Nanobody variants against a Myxobolidae peptidyl-tRNA hydrolase

The target was peptidyl-tRNA hydrolase from Myxobolidae, possibly a single domain of it, with this sequence: MCEKLVQYILLREDLIVSKSWTWGALIAQACHASTACIHTYYDDPYTMDYLMNLDHMTKIVLKLKDGDNLTQYENILDSRNLKYYSWIERPENIKTCLATKPYPKTMVQDIFRCLKLFN

The starting nanobody, numbered sequentially rather than by an antibody scheme, was: EVQLVESGGGLVEAGGSLRLSCVASGLSIDGYNMAWFRQVPGQEREFVSHISPAGYYTYYADSVKGRFTISRDNAKNAMYLQMNELKPDDTAVYYCAAERRLRRPATPPSDYDFWGQGTQVTVSS

This is the structural model for those sequences.
Amino acid sequence: MCEKLVQYILLREDLIVSKSWTWGALIAQACHASTACIHTYYDDPYTMDYLMNLDHMTKIVLKLKDGDNLTQYENILDSRNLKYYSWIERPENIKTCLATKPYPKTMVQDIFRCLKLFN
Amino acid sequence: EVQLVESGGGLVEAGGSLRLSCVASGLSIDGYNMAWFRQVPGQEREFVSHISPAGYYTYYADSVKGRFTISRDNAKNAMYLQMNELKPDDTAVYYCAAERRLRRPATPPSDYDFWGQGTQVTVSS
């Protein structure tokens, strides 16, 4: 197996930078989106393979500027028929984080080339 | 009713090649780990190879590694075993098998829920 299965996590930076969210709340959003996506696509072959080797579950966490930026990536993923889960946080009723279904990195990495790692 | 049907067996000279197919009906293999086993009369079934649902993880018995290649085509509901550099010791009935419960390669026959009827492979010297 030369190619790695990855889950991309696109997380709104403005929540911590502009909206005074704590790091714990921000991290929880990524956890929510990731868990929900895996659950939603649990019977999908890529998800099953991704979970086959728990010691090697790779996630790539990238910055989104804001909610409009998140919606932009939803539209791109939809146009490519690629599966994801966007987490809506309550009580705010805003999308905070998008997690893709696991995919081969080379299949999807071009979509995210303009995004920076969340450092 | 779930059926796994093997084909592609036959007689081949040592050093030759065969390609086995397993076509499923009554289940969609894309949700299953798939495997090949083989059996010589009077012996227990021997693990040959395993492939994960999306095909990203393959596993081989040491005796066939480098000579056999497992693959799957979920759109055709089929699994394959390309057998190269065949030896007389590869002579056996080859079975395809399916299981869903395990996330890691499963090698004991008791872990598999569905089995094919087998196809004979005979390698002459």

All structures and outcomes described here were computed, and none was confirmed by experiment.

The first variant combined D30L in CDR1 with P53L in CDR2, and it ranked worse than the starting design. The binder's Asp30 had rested against Pro45 in a target helix, and its Pro53 against both Pro45 and Met48. With the two leucines the binder could not be placed reliably, so there were no new contacts to compare. Leucine is bulkier than proline and lacks the ring that restrains the backbone, which may have unsettled CDR2, but either substitution could have been responsible.

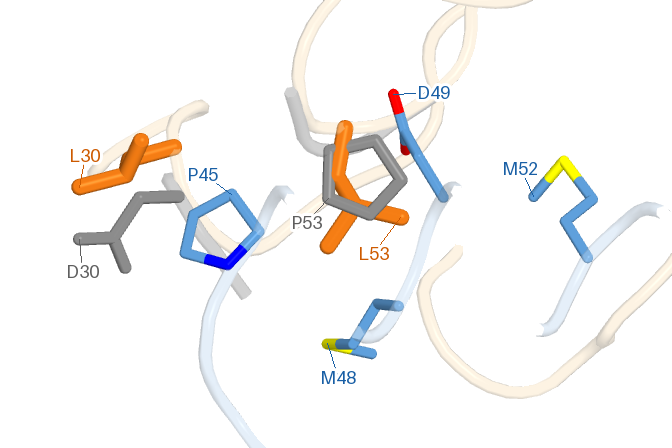
P53L and D30L near target Pro45, Met48, Asp49 and Met52, with old side chains in gray, new ones in orange and target residues in blue. Only one of the repeated predictions is pictured each time, with dashes for its possible hydrogen bonds; the text counts only contacts that most of the models share.

Pairing N33F in CDR1 with Y56R in CDR2 was predicted to be severely damaging. The binder's Asn33 had only grazed target Met52, whereas its Tyr56 had lain against target Glu3, Leu5, Tyr46, Asp49 and Pro104 and made a backbone hydrogen bond to Asp49. The variant had no dependable binding geometry. Despite the acidic neighbours, a flexible, charged arginine may have been a poor replacement for a ring beside leucine, tyrosine and proline. Crowding by the new phenylalanine was also possible, and the starting design was kept.

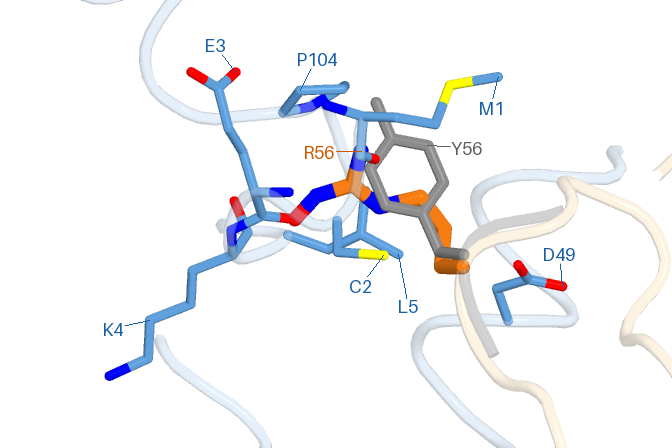
Y56R with target residues including Glu3, Leu5, Asp49 and Pro104.

Y57L, alone in CDR2, came out ahead in the prediction. The binder's Tyr57 had contacted target Asp49, Met52 and Asn53, and leucine kept Met52 and Asn53 while giving up Asp49. In CDR3, the binder's Arg103 gained a salt bridge to target Asp43, a hydrogen bond to the backbone of Tyr42 and contact with Met48. A smaller aliphatic side chain apparently sufficed beside the methionine, and it may have let the binder settle with CDR3 closer to the target. Y57L was carried forward.

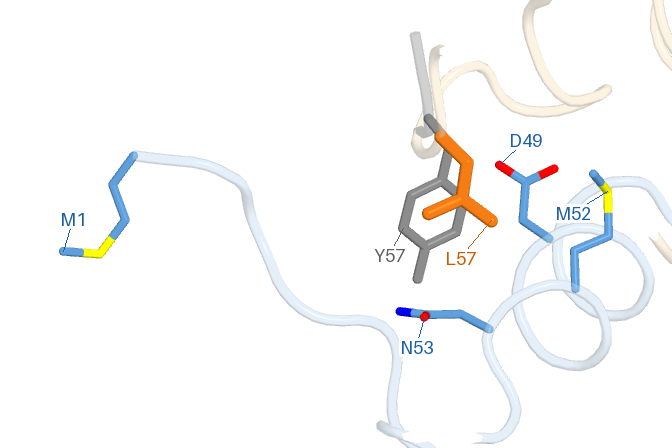
Y57L beside target Asp49, Met52 and Asn53.

D30M and P53I, made together on that design, ranked far worse. The binder's Asp30 and Pro53 had both met target Pro45, with Pro53 also reaching Met48, and replacing them again left the placement of the binder uncertain. Isoleucine branches close to the backbone and may fit badly where a compact ring had met the helix. Neither hydrophobic pair tried at these positions had helped, although the pairing concealed which position mattered.

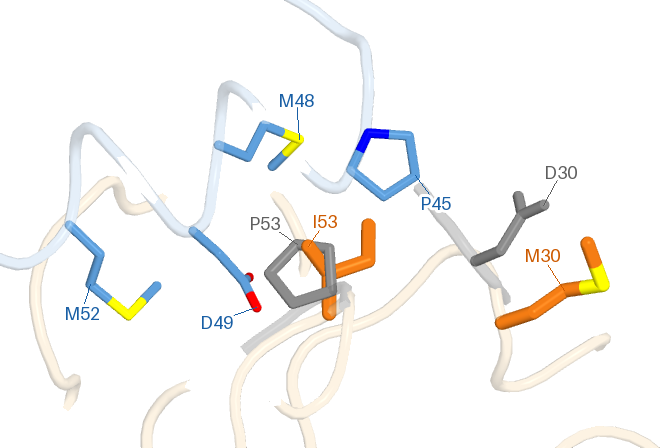
P53I and D30M near target Pro45, Met48, Asp49 and Met52.

The variant with A54E in CDR2 and R103M in CDR3 fell far behind the best design so far in the prediction. The binder's Ala54 had nestled against target Pro45, Tyr46 and Asp49, with a backbone hydrogen bond to Asp49, while its Arg103 had engaged Tyr42, Asp43 and Met48. No trustworthy complex emerged, but general chemistry suggested two liabilities. Glutamate would bring bulk and negative charge next to target Asp49, and methionine could supply neither the salt bridge nor the side-chain hydrogen bond of arginine.

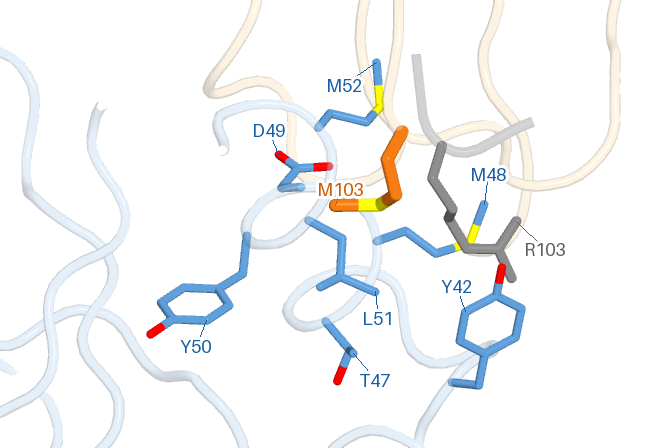
R103M, with the variant laid onto the earlier design's pose, near target residues including Tyr42, Met48 and Met52.

G31L in CDR1 together with Y56F in CDR2 was predicted to be advantageous. The binder's Gly31 had made only glancing contact with target Pro45 and Met48, whereas leucine lay against Asp43, Asp44 and Pro45, where a target loop runs into the helix. The binder's Phe56 kept the tyrosine's contacts with target Glu3, Leu5, Tyr46 and Asp49, including the backbone hydrogen bond, and restored the starting design's contact with Pro104. The binder's Arg100 also regained a salt bridge to target Asp43. Leucine plausibly filled space that glycine had left empty, and the tyrosine hydroxyl appeared dispensable. Their separate contributions were unknown, and both were carried forward.

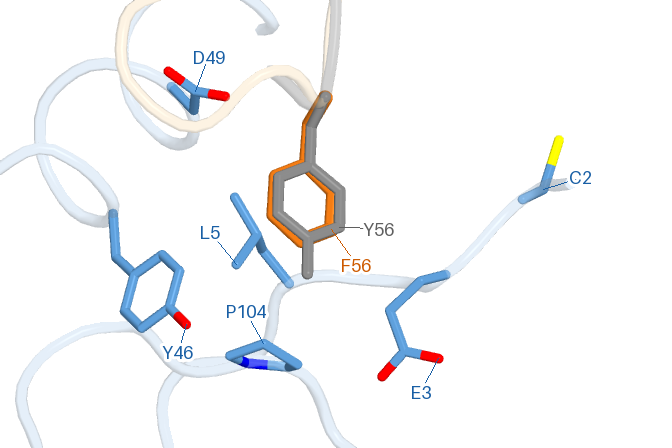
Y56F among target Cys2, Glu3, Leu5, Tyr46, Asp49 and Pro104.

The single CDR2 substitution G55S ranked far worse than this new best. Serine preserved the backbone hydrogen bond that the binder's Gly55 had made to target Asp49, and the binder's Arg101 even gained contact with target Tyr42 and a salt bridge to Asp43. CDR1 loosened, however, as Asp30, Leu31 and Asn33 lost their contacts with target Pro45, Asp44 and Met52, respectively. Glycine can adopt backbone angles that strain other residues, so the CDR2 turn may have depended on it. The contacts alone did not explain so large a drop.

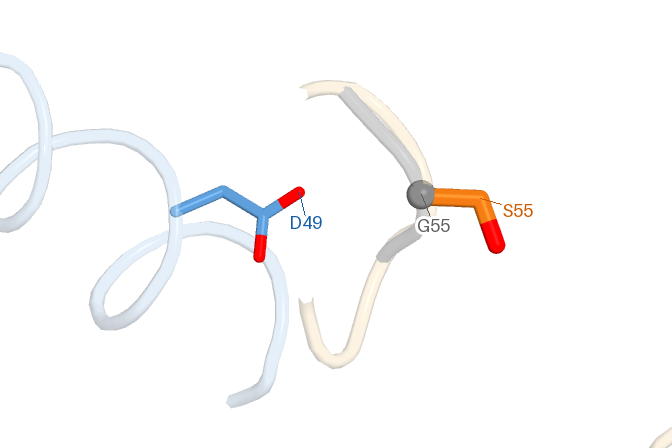
G55S next to target Asp49.

Combining A54N in CDR2 with R100H in CDR3 was also predicted to be heavily damaging. The binder's Ala54 had fitted against target Pro45, Tyr46 and Asp49, and its Arg100 had paired with Asp43, but the variant could not be positioned with any assurance. Histidine is shorter than arginine and mostly uncharged, so it would be a weak partner for aspartate. Asparagine, like the earlier glutamate, may have been too large and polar for the alanine's place, though position 54 was never changed alone.

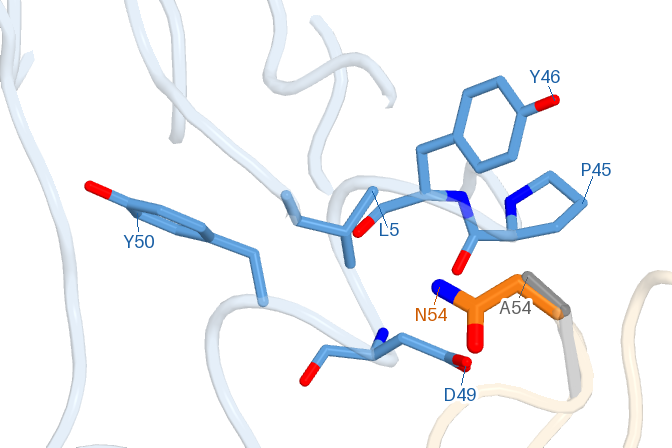
A54N, with the variant laid onto the earlier design's pose, near target Leu5, Pro45, Tyr46, Asp49 and Tyr50.

N33I in CDR1 was predicted to be tolerated, ranking about level with the best design so far. Asparagine and isoleucine at this binder position both touched target Met52, while the binder's Arg103 lost its salt bridge to target Asp43 and its nonpolar contacts with Tyr42 and Met48. Isoleucine is a natural neighbour for methionine, but any benefit may have been offset by those losses. Asn33 was retained.

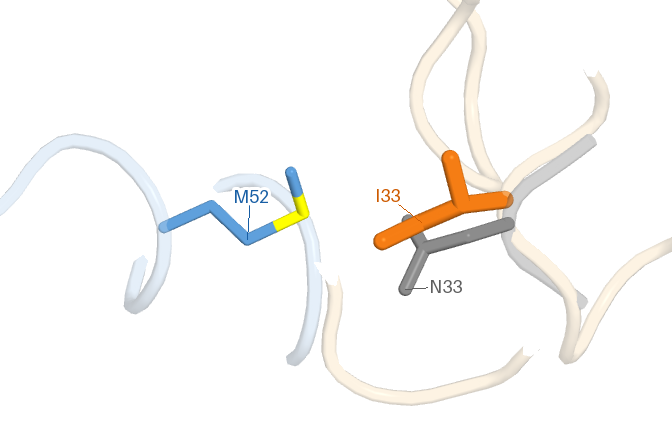
N33I beside target Met52.

The ranking was essentially unchanged by D113S in CDR3. Neither aspartate nor serine had a lasting contact with the target. Elsewhere, the binder's His50 gained contact with target Met52 as its Ser52 lost it, and its Arg101 engaged target Tyr42 and Asp43 as Arg103 let go of Tyr42. The binder's Leu31 also left target Asp44. These exchanges seemed to cancel, and the substitution was not adopted.

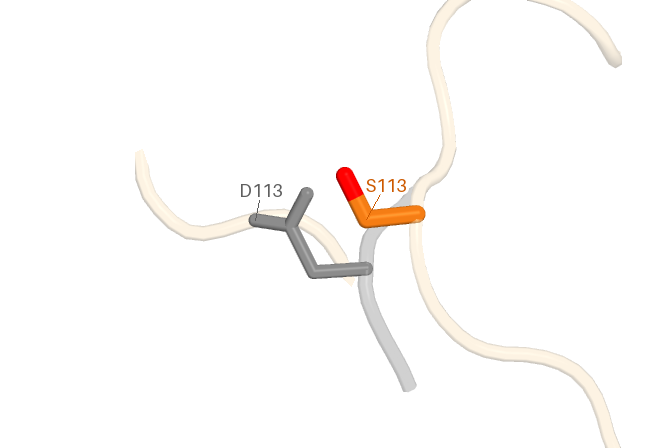
D113S, with no target residue close enough to be drawn.

D30S in CDR1 likewise made no appreciable difference in the prediction. The binder's Asp30 had rested on target Pro45, which serine only brushed, and the binder's Leu31 lost contact with target Asp44. Although Asp30 stayed in the design, neither its charge nor its close contact appeared essential. That shifted suspicion for the earlier paired setbacks toward Pro53, without excluding a penalty for large hydrophobic residues at position 30.

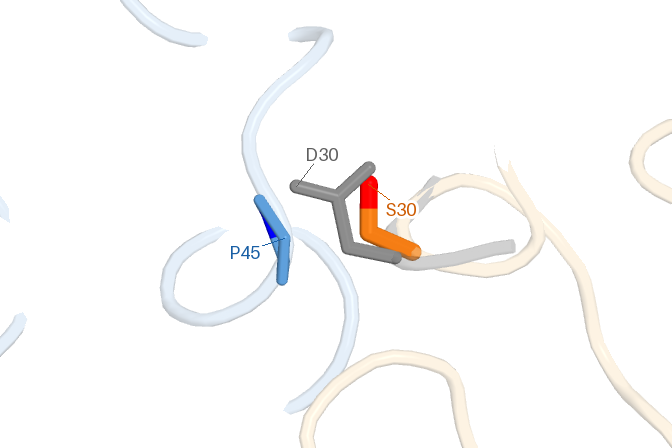
D30S near target Pro45.

P108L and D111A, both in CDR3, ranked better than the best design so far. Neither position made sustained contact with the target before or after the change. The binder's Arg101, however, gained a salt bridge to target Asp43, contact with Tyr42 and a hydrogen bond to the Tyr42 backbone, while its Arg103 lost contacts with Tyr42, Asp43 and Met48. Removing a proline and an acidic side chain may have reshaped CDR3 to present Arg101 more favorably, or eased repulsion from this acidic face of the target. Both substitutions were carried forward, with neither isolated as the cause.

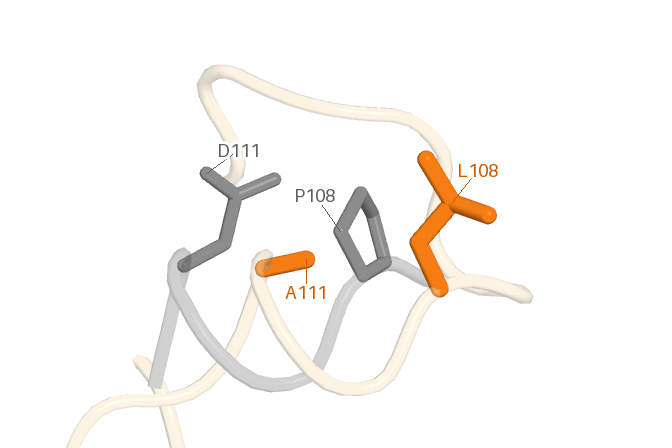
P108L and D111A, with no target residue close enough to be drawn.

On that background, R100Y with L102M in CDR3 came out far behind in the prediction. The binder's Arg100 had by then only skimmed target Asp43 and Met48, and tyrosine formed a hydrogen bond to Asp43. The binder's Leu102 had lightly touched target Met52, whereas methionine held no persistent contact, and its Leu31 gained contact with target Asp43. These changes did not account for the large loss. The missing positive charge near the target's aspartates or an altered loop shape might have contributed.

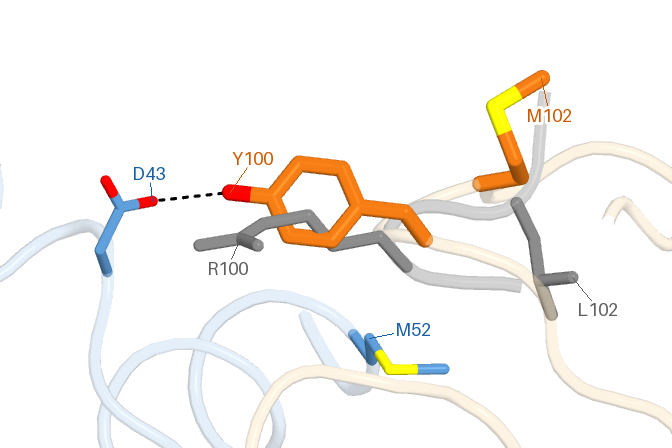
R100Y and L102M with target Asp43 and Met52.

L102Q alone ranked worse. Glutamine made the same marginal contact with target Met52 as leucine had, but the neighbouring binder residue Arg101 lost its hydrogen bond to the backbone of target Tyr42 and its contact with Met48. This suggested that Leu102 mattered mainly for holding CDR3 in shape, a role that a flexible polar side chain might fill less well.

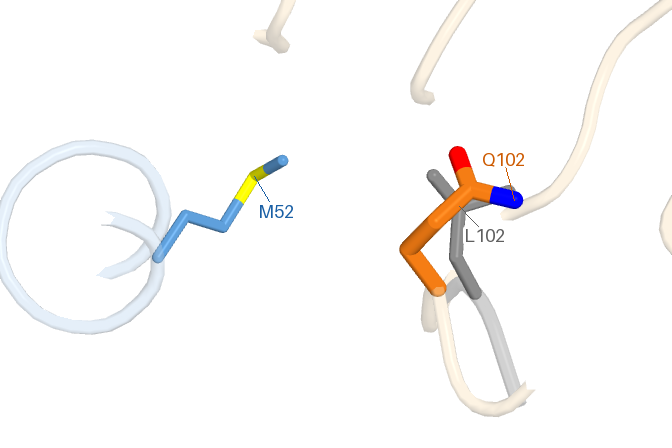
L102Q near target Met52.

L102F was predicted to be damaging as well. Phenylalanine made fuller contact with target Met52 than leucine had, yet the binder's Arg101 lost its salt bridge to target Asp43 and both its contact and its hydrogen bond with Tyr42. Since a polar and an aromatic replacement each disturbed Arg101, leucine's particular size and shape probably counted for more than hydrophobicity alone. Leu102 was kept.

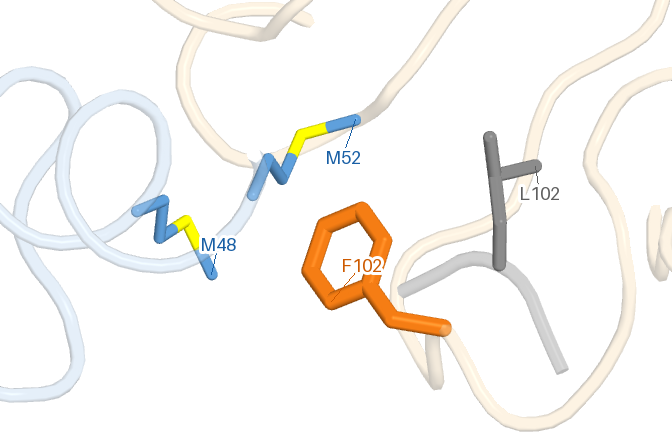
L102F beside target Met48 and Met52.

L31K in CDR1 ranked far worse than the best design so far. The binder's Leu31 had lain against target Asp44, Pro45 and Met48, but lysine kept only Met48 and formed no salt bridge with the nearby aspartates. The whole binder shifted. Its Asp30 and Pro53 left target Pro45, its Ser52 exchanged contact with target Met52 for Asp49, and its Asn33 made hydrogen bonds to target Asn53 and the backbone of Met52. Those new bonds did not compensate, which suggested that a nonpolar side chain at position 31 helped seat the binder over target Pro45.

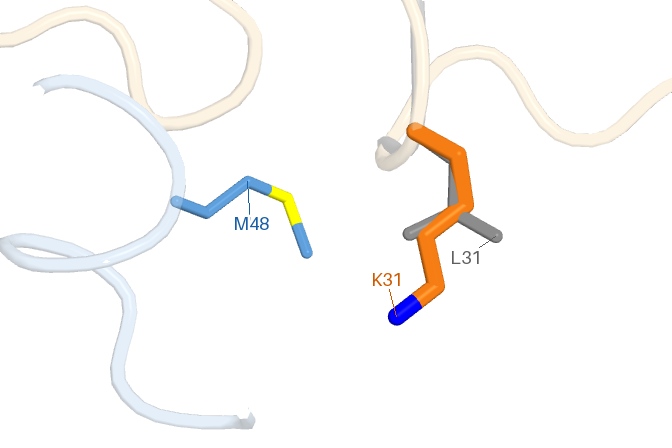
L31K near target Met48, with the old binder laid onto the new pose.

The best design overall was the variant that added P108L and D111A to the earlier Y57L, G31L and Y56F. It ranked far better than the start, and its predicted interface was of moderate confidence.

Its sequence was: EVQLVESGGGLVEAGGSLRLSCVASGLSIDLYNMAWFRQVPGQEREFVSHISPAGFLTYYADSVKGRFTISRDNAKNAMYLQMNELKPDDTAVYYCAAERRLRRPATLPSAYDFWGQGTQVTVSS

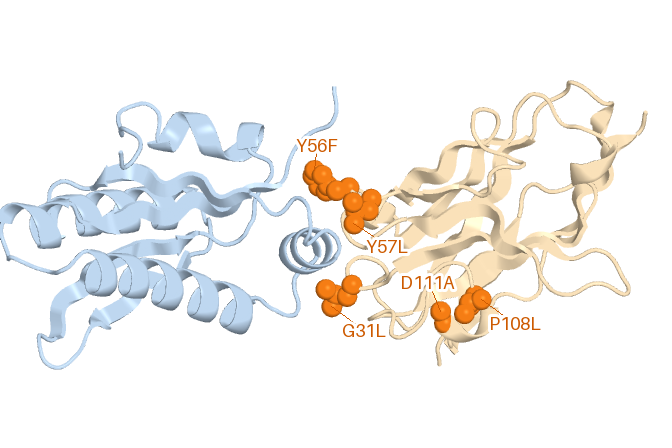
The whole final complex, with the target in pale blue, the binder in pale orange and side chains that differ from the start as orange spheres.

Overall, the predictions favored a binder whose CDR2 fitted closely against the target helix bearing Pro45, Tyr46, Met48, Asp49 and Met52. Target Asp49 was the polar anchor, hydrogen-bonded by the binder's Ser52 and through backbone bonds with positions 54 to 56. The preferred CDR2 kept Gly55 and, on the evidence of paired substitutions, compact Pro53 and Ala54. It had an aromatic ring at 56 against target Leu5, Tyr46 and Pro104, with phenylalanine sufficient, and leucine at 57 beside target Met52 and Asn53. In CDR1, the predictions favored nonpolar Leu31 over target Pro45 and Met48. In CDR3 they favored an arginine reaching target Tyr42 and Asp43, finally Arg101, with Leu102 beside it and the Leu108 and Ala111 pair away from the interface.

Binder positions 30, 33 and 113 each accepted a substitution without benefit. The predictions argued against enlarging residues 53 to 55, placing a positive charge at 31 or possibly 56 merely because acidic target residues lay nearby, and replacing Leu102. Every variant that removed a CDR3 arginine also fared badly, though each carried a second substitution. An added hydrogen bond or hydrophobic contact was not enough when the binder's existing hold on target Pro45, or on Tyr42 and Asp43, was disturbed.